# An antibody against a GIY-YIG domain-containing protein

A loop phenylalanine, ringed by side chains from both antibody chains, marked this site on a GIY-YIG domain-containing protein. Every structure and binding outcome here came from computation, with nothing measured.

Target: MHYVYLIKSIHFPEIFYVGYTTNLEQRLKTHNKGGSTFTQEFRPWEPVVILCFADEKKAKEFEGYLKTQSGRAFAKKRFW

Starting antibody Fv: VH: QVQLQQSGPRLVRPSQTLSLTCAISGDSITSRLATWSWIRQSPSRGLEWLGRTLYRSSWDNKYAVSVESRITVNPDTSRNQFTLQLNSVTPEDTALYYCARIDLGEFAGGPSVYWGQGTLVTVSS VL: QSALTQPASVSGSPGQSITISCTGTSSIDLEDLFVHWYQQHPDKAPKVLLYEDDNRPSGVSSRFSGSKSGNTASLTISGLQAEDQADYHCQSYDSDIGAVFGGGTKLTVL

Numbering runs sequentially along each chain. Antibody residues are labelled heavy-chain or light-chain, and the residues they contact belong to the target. Each variant was built on and compared with the reference, the best design so far.

## 1. Light-chain 31 and 33

Light-chain Glu31His and Leu33Ile replaced residues that grazed target Gln26 and Thr30/Gly35, respectively. The ranking hardly moved, and the starting design remained the reference. The isoleucine rested against Gly35 and the histidine found no lasting partner, suggesting a tolerant edge.

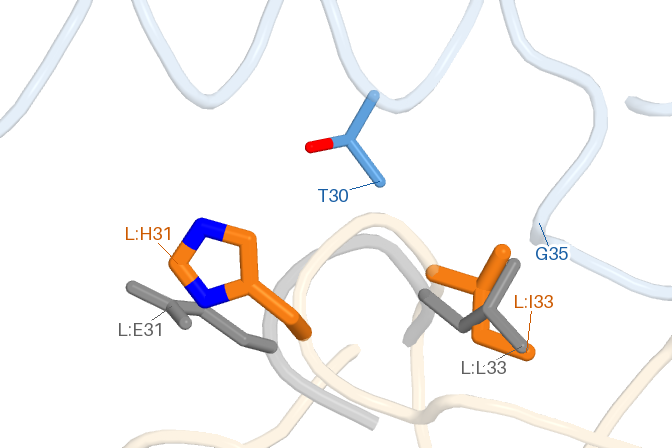
Light-chain Leu33Ile and Glu31His, with old side chains gray, new ones orange, and target Thr30 and Gly35 blue. Only one of the repeated predictions is pictured each time, with dashes for its possible hydrogen bonds; the description keeps to bonds found in a majority of the models.

## 2. CDR-H3 and CDR-L2

Heavy-chain Glu106Met, Phe107Val and Ser112Tyr accompanied light-chain Asp54His. The glutamate had hydrogen-bonded to target Phe16's backbone, the phenylalanine nestled among Phe16, Val18, Arg72 and Trp80, the serine brushed Phe38, and the aspartate paired with Arg27.

Predicted affinity fell. Methionine gained packing, but probably too little to offset the vacated phenylalanine pocket and lost salt bridge.

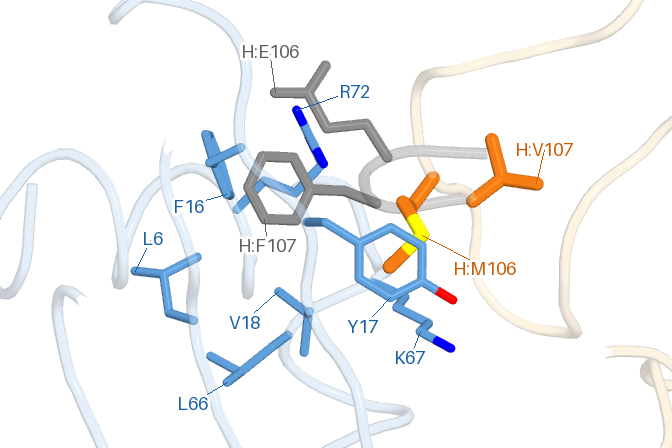
Heavy-chain Glu106Met and Phe107Val beside target Phe16, Val18 and Arg72.

## 3. CDR-H3 and CDR-L1

Heavy-chain Asp103Glu, Glu106Val and Gly110Tyr came with light-chain Leu33Phe. Apart from the glutamate's bond to target Phe16, the old residues made only glancing contacts.

This variant ranked better and became the reference. Tyrosine lay against Lys67, phenylalanine met Gly34, and heavy-chain Gly105 gained a backbone hydrogen bond with Phe38. The added aromatic surface plausibly helped, although no replacement was tested alone.

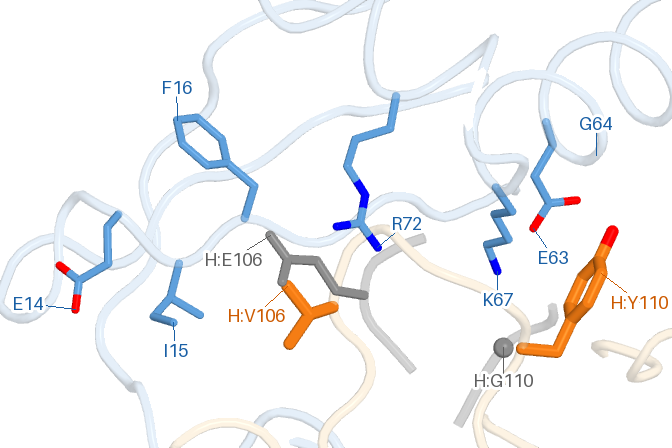
Heavy-chain Glu106Val and Gly110Tyr with target Phe16 and Lys67.

## 4. Heavy-chain 105, 106 and 110

Heavy-chain Gly105Tyr, Val106Tyr and Tyr110Asn altered residues that bonded to target Phe38, skimmed Phe16/Tyr17 and leaned on Lys67, respectively. The variant was predicted to bind far worse and could not be placed reliably. Adjacent tyrosines may have crowded a loop that relied on glycine's flexibility.

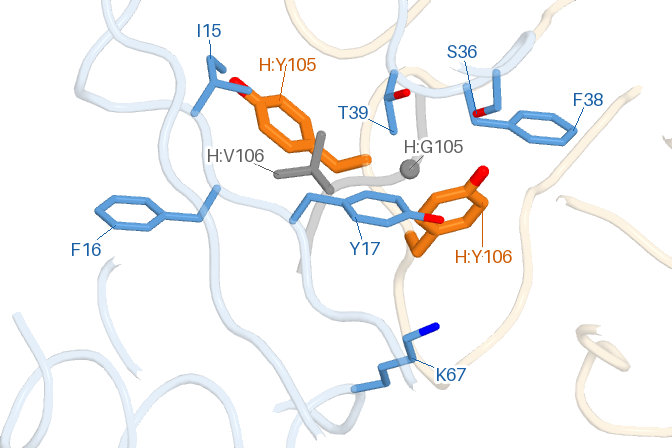
Heavy-chain Val106Tyr and Gly105Tyr, overlaid on the earlier pose, near target Tyr17 and Phe38.

## 5. Both CDR3 loops

Heavy-chain Gly109Glu and Tyr110Leu changed two partners of target Lys67, while light-chain Tyr93Ser removed a ring from Thr37 and Gln40. Predicted affinity fell sharply. The backbone bond to Lys67 survived, but leucine lost steady contact and serine hardly reached the target, suggesting that lost packing was costly.

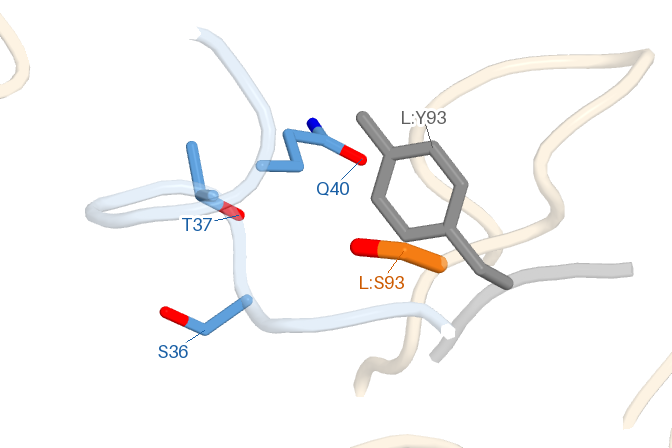
Light-chain Tyr93Ser beside target Ser36, Thr37 and Gln40.

## 6. Heavy-chain 56, 105 and 111

The replacements were heavy-chain Arg56Asn, Gly105Ser and Pro111Val. Arginine had touched target Phe12 and held Glu41 by a salt bridge and hydrogen bond, while the other two contacted Phe38. The variant ranked far worse, with no dependable pose. Lost charge or an altered loop shape could have been responsible.

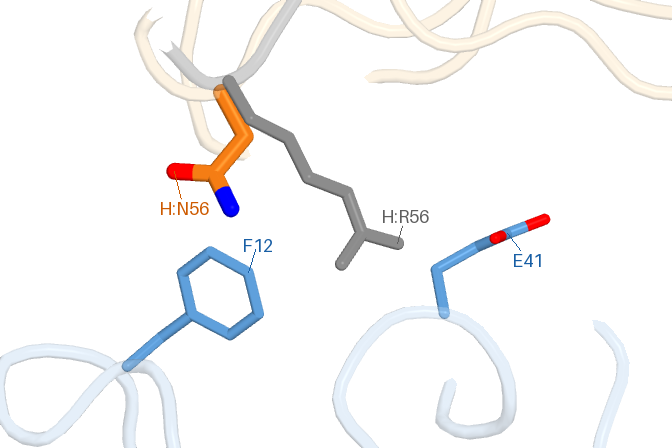
Heavy-chain Arg56Asn, overlaid on the earlier pose, with target Phe12 and Glu41.

## 7. Heavy-chain 54, 56 and 107

Heavy-chain Leu54Ile and Arg56Gln changed two partners of target Glu41, and Phe107Leu changed the ring in the Phe16 pocket. Together they were predicted to destabilize the complex greatly. Isoleucine retained its contact, but glutamine let go of Glu41 and leucine missed Leu6, Val18 and Ala75. Two anchors had probably weakened at once.

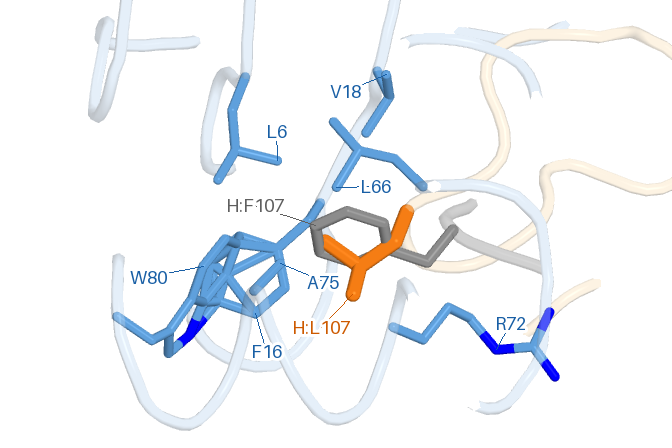
Heavy-chain Phe107Leu among target Leu6, Phe16, Val18 and Trp80.

## 8. CDR-H2 and the light chain

Heavy-chain Arg52Asn and Arg56His replaced both salt-bridge partners of target Glu41. Light-chain Phe33Tyr and Glu52Met changed a ring on Gly34 and a carboxylate hydrogen-bonded to Tyr17 and Ser36. Predicted binding was much worse. No trustworthy pose emerged, so lost polar pairing remained only a possible cause.

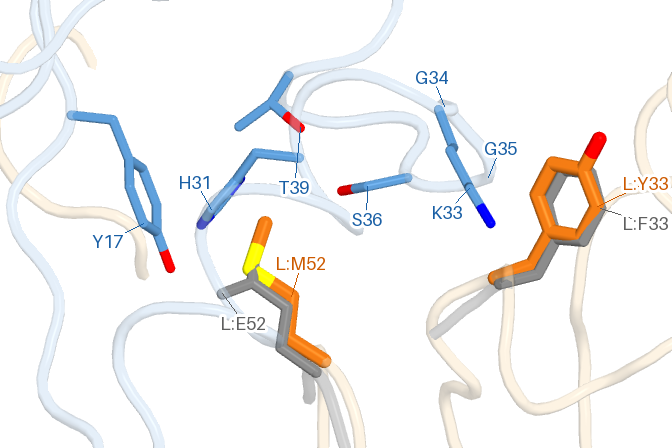
Light-chain Glu52Met and Phe33Tyr with target Tyr17, Gly34 and Ser36.

## 9. CDR-H3 and light-chain 33

Heavy-chain Val106Gln, Ala108Ser and Tyr110Glu joined light-chain Phe33Leu. Valine had grazed target Phe16/Tyr17 and alanine Lys67/Arg72, while the rings covered Lys67 and Gly34.

The combination was expected to hurt. Serine settled against Arg72, but glutamine and glutamate found no steady partners. Losing the tyrosine's packing and the backbone bonds to Phe38 and Lys67 likely outweighed the gains.

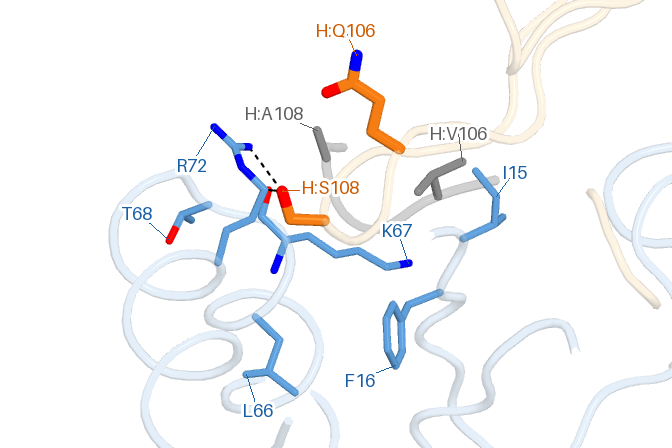
Heavy-chain Ala108Ser and Val106Gln near target Phe16, Lys67 and Arg72.

## 10. CDR-H2 and both CDR3 loops

Heavy-chain Arg56Lys and Leu104Ala accompanied light-chain Ala99Met. Arginine had engaged target Phe12 and Glu41, leucine touched Phe38, Glu41 and Phe42, and alanine had no stable contact.

Predicted affinity rose, and all three replacements entered the reference. Lysine preserved the Glu41 bonds and added Phe42, the new alanine gave up Phe38, and methionine reached Thr37. Keeping the charge while extending the packing may explain the gain.

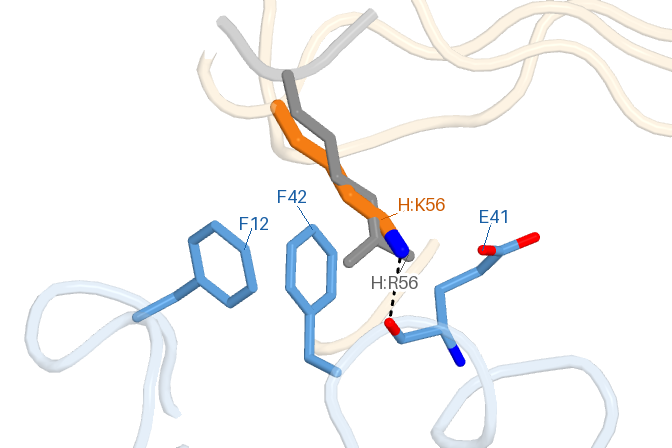
Heavy-chain Arg56Lys with target Phe12, Glu41 and Phe42.

## 11. Both CDR2 loops

Heavy-chain Leu54Asn changed a residue resting on target Glu41, and light-chain Glu52Trp replaced the hydrogen-bond partner of Tyr17 and Ser36. The pair ranked far worse, leaving the pose uncertain. Tryptophan was probably a poor fit, being bulky and unable to accept those bonds.

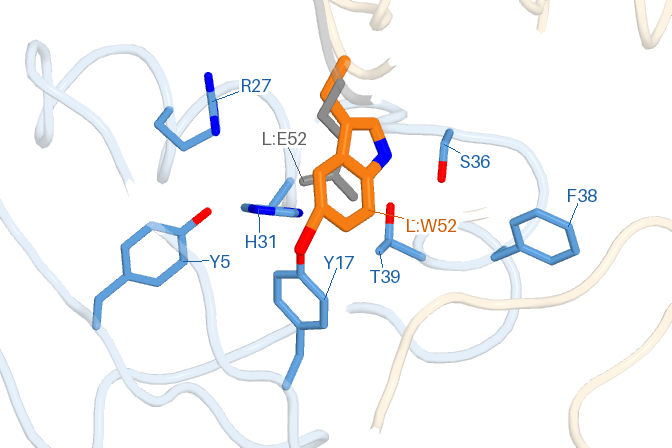
Light-chain Glu52Trp among target Tyr17, Arg27 and Ser36.

## 12. Heavy-chain loops and light-chain framework

Heavy-chain Leu54Asn and Gly105Phe came with light-chain Tyr51Met. Leucine had touched target Glu41, glycine bonded to Phe38, and tyrosine spanned Phe38 and Lys67. Predicted affinity dropped steeply, and no reliable arrangement was found. Crowding at the former glycine was plausible, but could not be separated from the other changes.

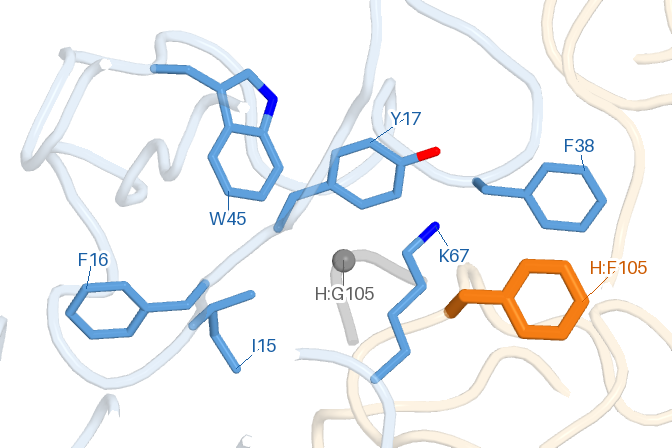
Heavy-chain Gly105Phe, overlaid on the earlier pose, near target Tyr17 and Phe38.

## 13. A lysine and three rings

Heavy-chain Lys56Asn and Phe107Asn changed the contacts at target Glu41 and the Phe16 pocket, while light-chain Phe33Ser and Tyr93Phe changed those at Gly34 and Gln40. The variant was predicted to bind far worse. The lysine's salt bridge vanished, as did packing against Val18, Arg72 and Trp80. A new hydrogen bond to Phe16's backbone apparently could not compensate.

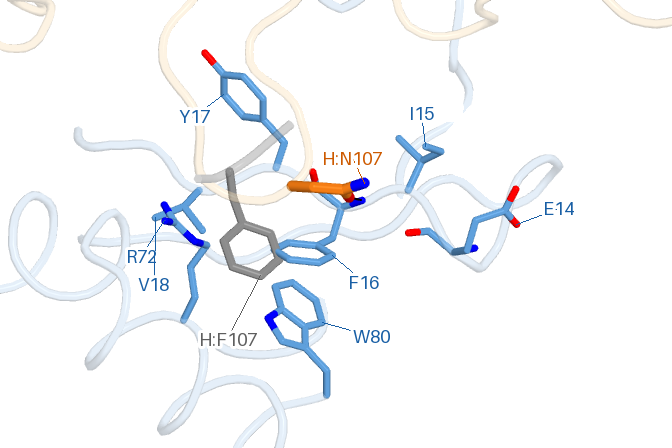
Heavy-chain Phe107Asn with target Phe16, Val18, Arg72 and Trp80.

## 14. CDR-H1, CDR-H3 and CDR-L2

Heavy-chain Arg32Ser, Gly105Lys and Phe107Tyr, plus light-chain Asp54Glu, replaced partners of target Phe12, Phe38, the Phe16 pocket and Arg27, respectively.

The design ranked far worse. Lysine formed a salt bridge with Glu63 and glutamate kept the one with Arg27, but the Phe38 backbone bond disappeared and tyrosine retained only Arg72. The loop had probably shifted out of its pocket.

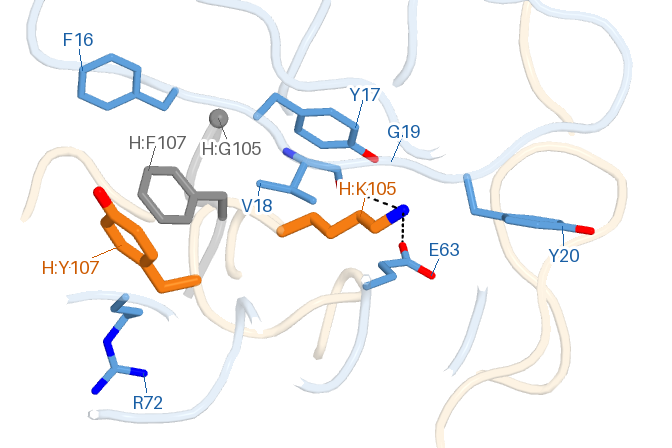
Heavy-chain Phe107Tyr and Gly105Lys near target Tyr17, Glu63 and Arg72.

## 15. CDR-L1 and heavy-chain 112

Light-chain Asp32Glu, Phe33Tyr and Phe34Tyr joined heavy-chain Ser112Met. Aspartate had paired with target Lys33, the first ring covered Gly34, the second lay among Arg27, Thr30, His31, Gly35 and Ser36, and serine brushed Phe38.

The set was expected to hurt badly and gave no convincing pose. No contacts were available to explain this, though burying an unpaired hydroxyl can be costly.

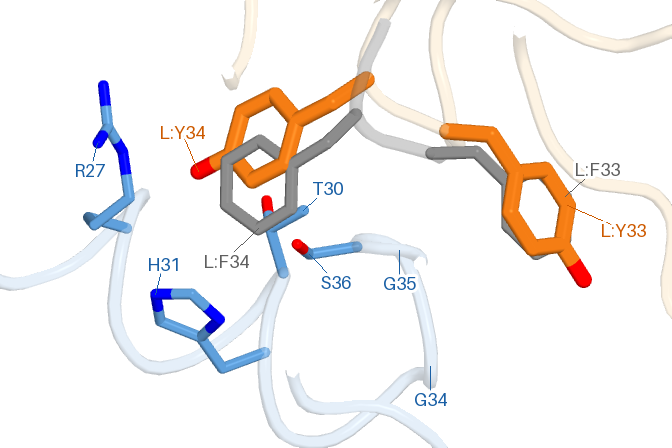
Light-chain Phe34Tyr and Phe33Tyr beside target Thr30, His31 and Gly34.

## 16. Heavy-chain 103 and light-chain 93

Heavy-chain Glu103Asp restored the starting residue at a position skimming target Thr37 and Phe38, and light-chain Tyr93Phe removed a hydroxyl from the ring on Gln40. The pair was predicted to stabilize the complex and was carried forward. Both positions kept their contacts, leaving the gain largely unexplained, although heavy-chain Phe107 regained Ala75.

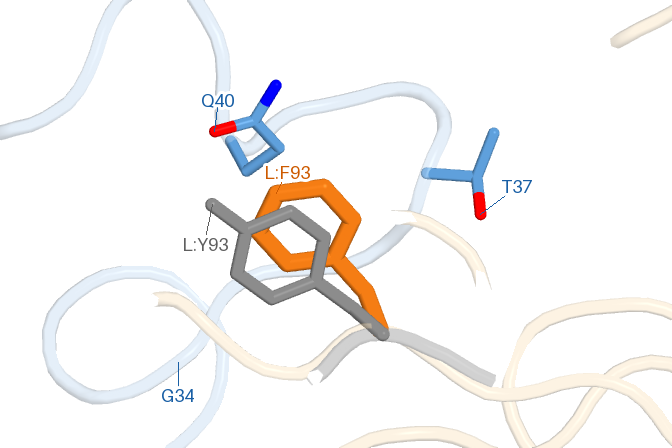
Light-chain Tyr93Phe with target Gly34, Thr37 and Gln40.

## 17. Both CDR3 loops and the framework

Heavy-chain Gly109Ala accompanied light-chain Tyr51Ser and Ser95Leu. Glycine and tyrosine had hydrogen-bonded to target Lys67, the tyrosine also touched Phe38, and serine grazed Arg43. Predicted affinity fell greatly. Both Lys67 bonds and the ring's packing were lost, which leucine's faint contacts presumably could not repay.

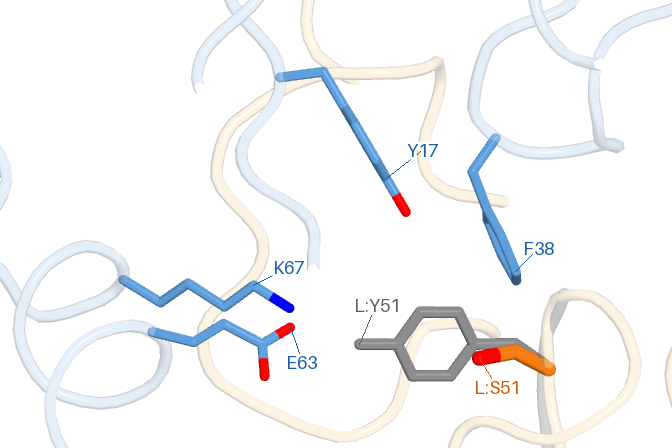
Light-chain Tyr51Ser near target Phe38 and Lys67.

## What this target wants

Variant 16 was the best overall, ranking far above the start. It carried heavy-chain Arg56Lys, Leu104Ala, Glu106Val and Gly110Tyr, with light-chain Leu33Phe, Tyr93Phe and Ala99Met.

Final design: VH: QVQLQQSGPRLVRPSQTLSLTCAISGDSITSRLATWSWIRQSPSRGLEWLGRTLYKSSWDNKYAVSVESRITVNPDTSRNQFTLQLNSVTPEDTALYYCARIDAGVFAGYPSVYWGQGTLVTVSS VL: QSALTQPASVSGSPGQSITISCTGTSSIDLEDFFVHWYQQHPDKAPKVLLYEDDNRPSGVSSRFSGSKSGNTASLTISGLQAEDQADYHCQSFDSDIGMVFGGGTKLTVL

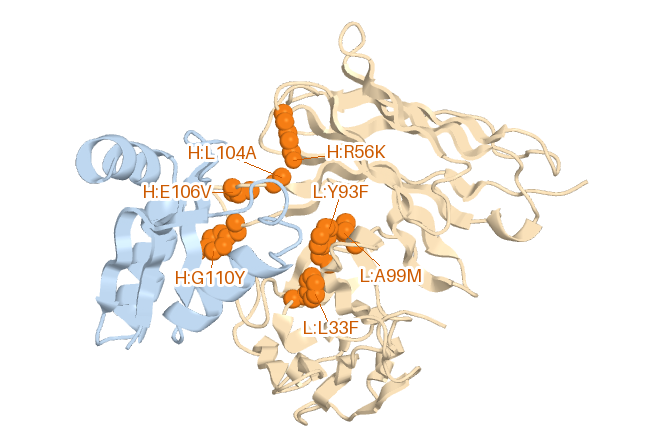
The final complex, with the target pale blue, the antibody pale orange and side chains differing from the start as orange spheres.

Because replacements came in groups, preferences at single positions remained inferences. On the heavy chain, the predictions favored phenylalanine at 107 for the target's Phe16 pocket, positive charges at 52 and 56 around Glu41, glycines at 105 and 109 for backbone bonds, and tyrosine at 110 against Lys67.

On the light chain, they favored phenylalanines at 33, 34 and 93 along the target stretch from Arg27 to Gln40, methionine at 99 on Thr37, tyrosine at 51 between Phe38 and Lys67, and glutamate at 52 for Tyr17 and Ser36. Acidic residues at light-chain 32 and 54 complemented target Lys33 and Arg27.

The predictions disfavored combinations that enlarged those glycines, neutralized the partners of target Glu41, put nonpolar residues at light-chain 52, or traded interface rings for smaller side chains.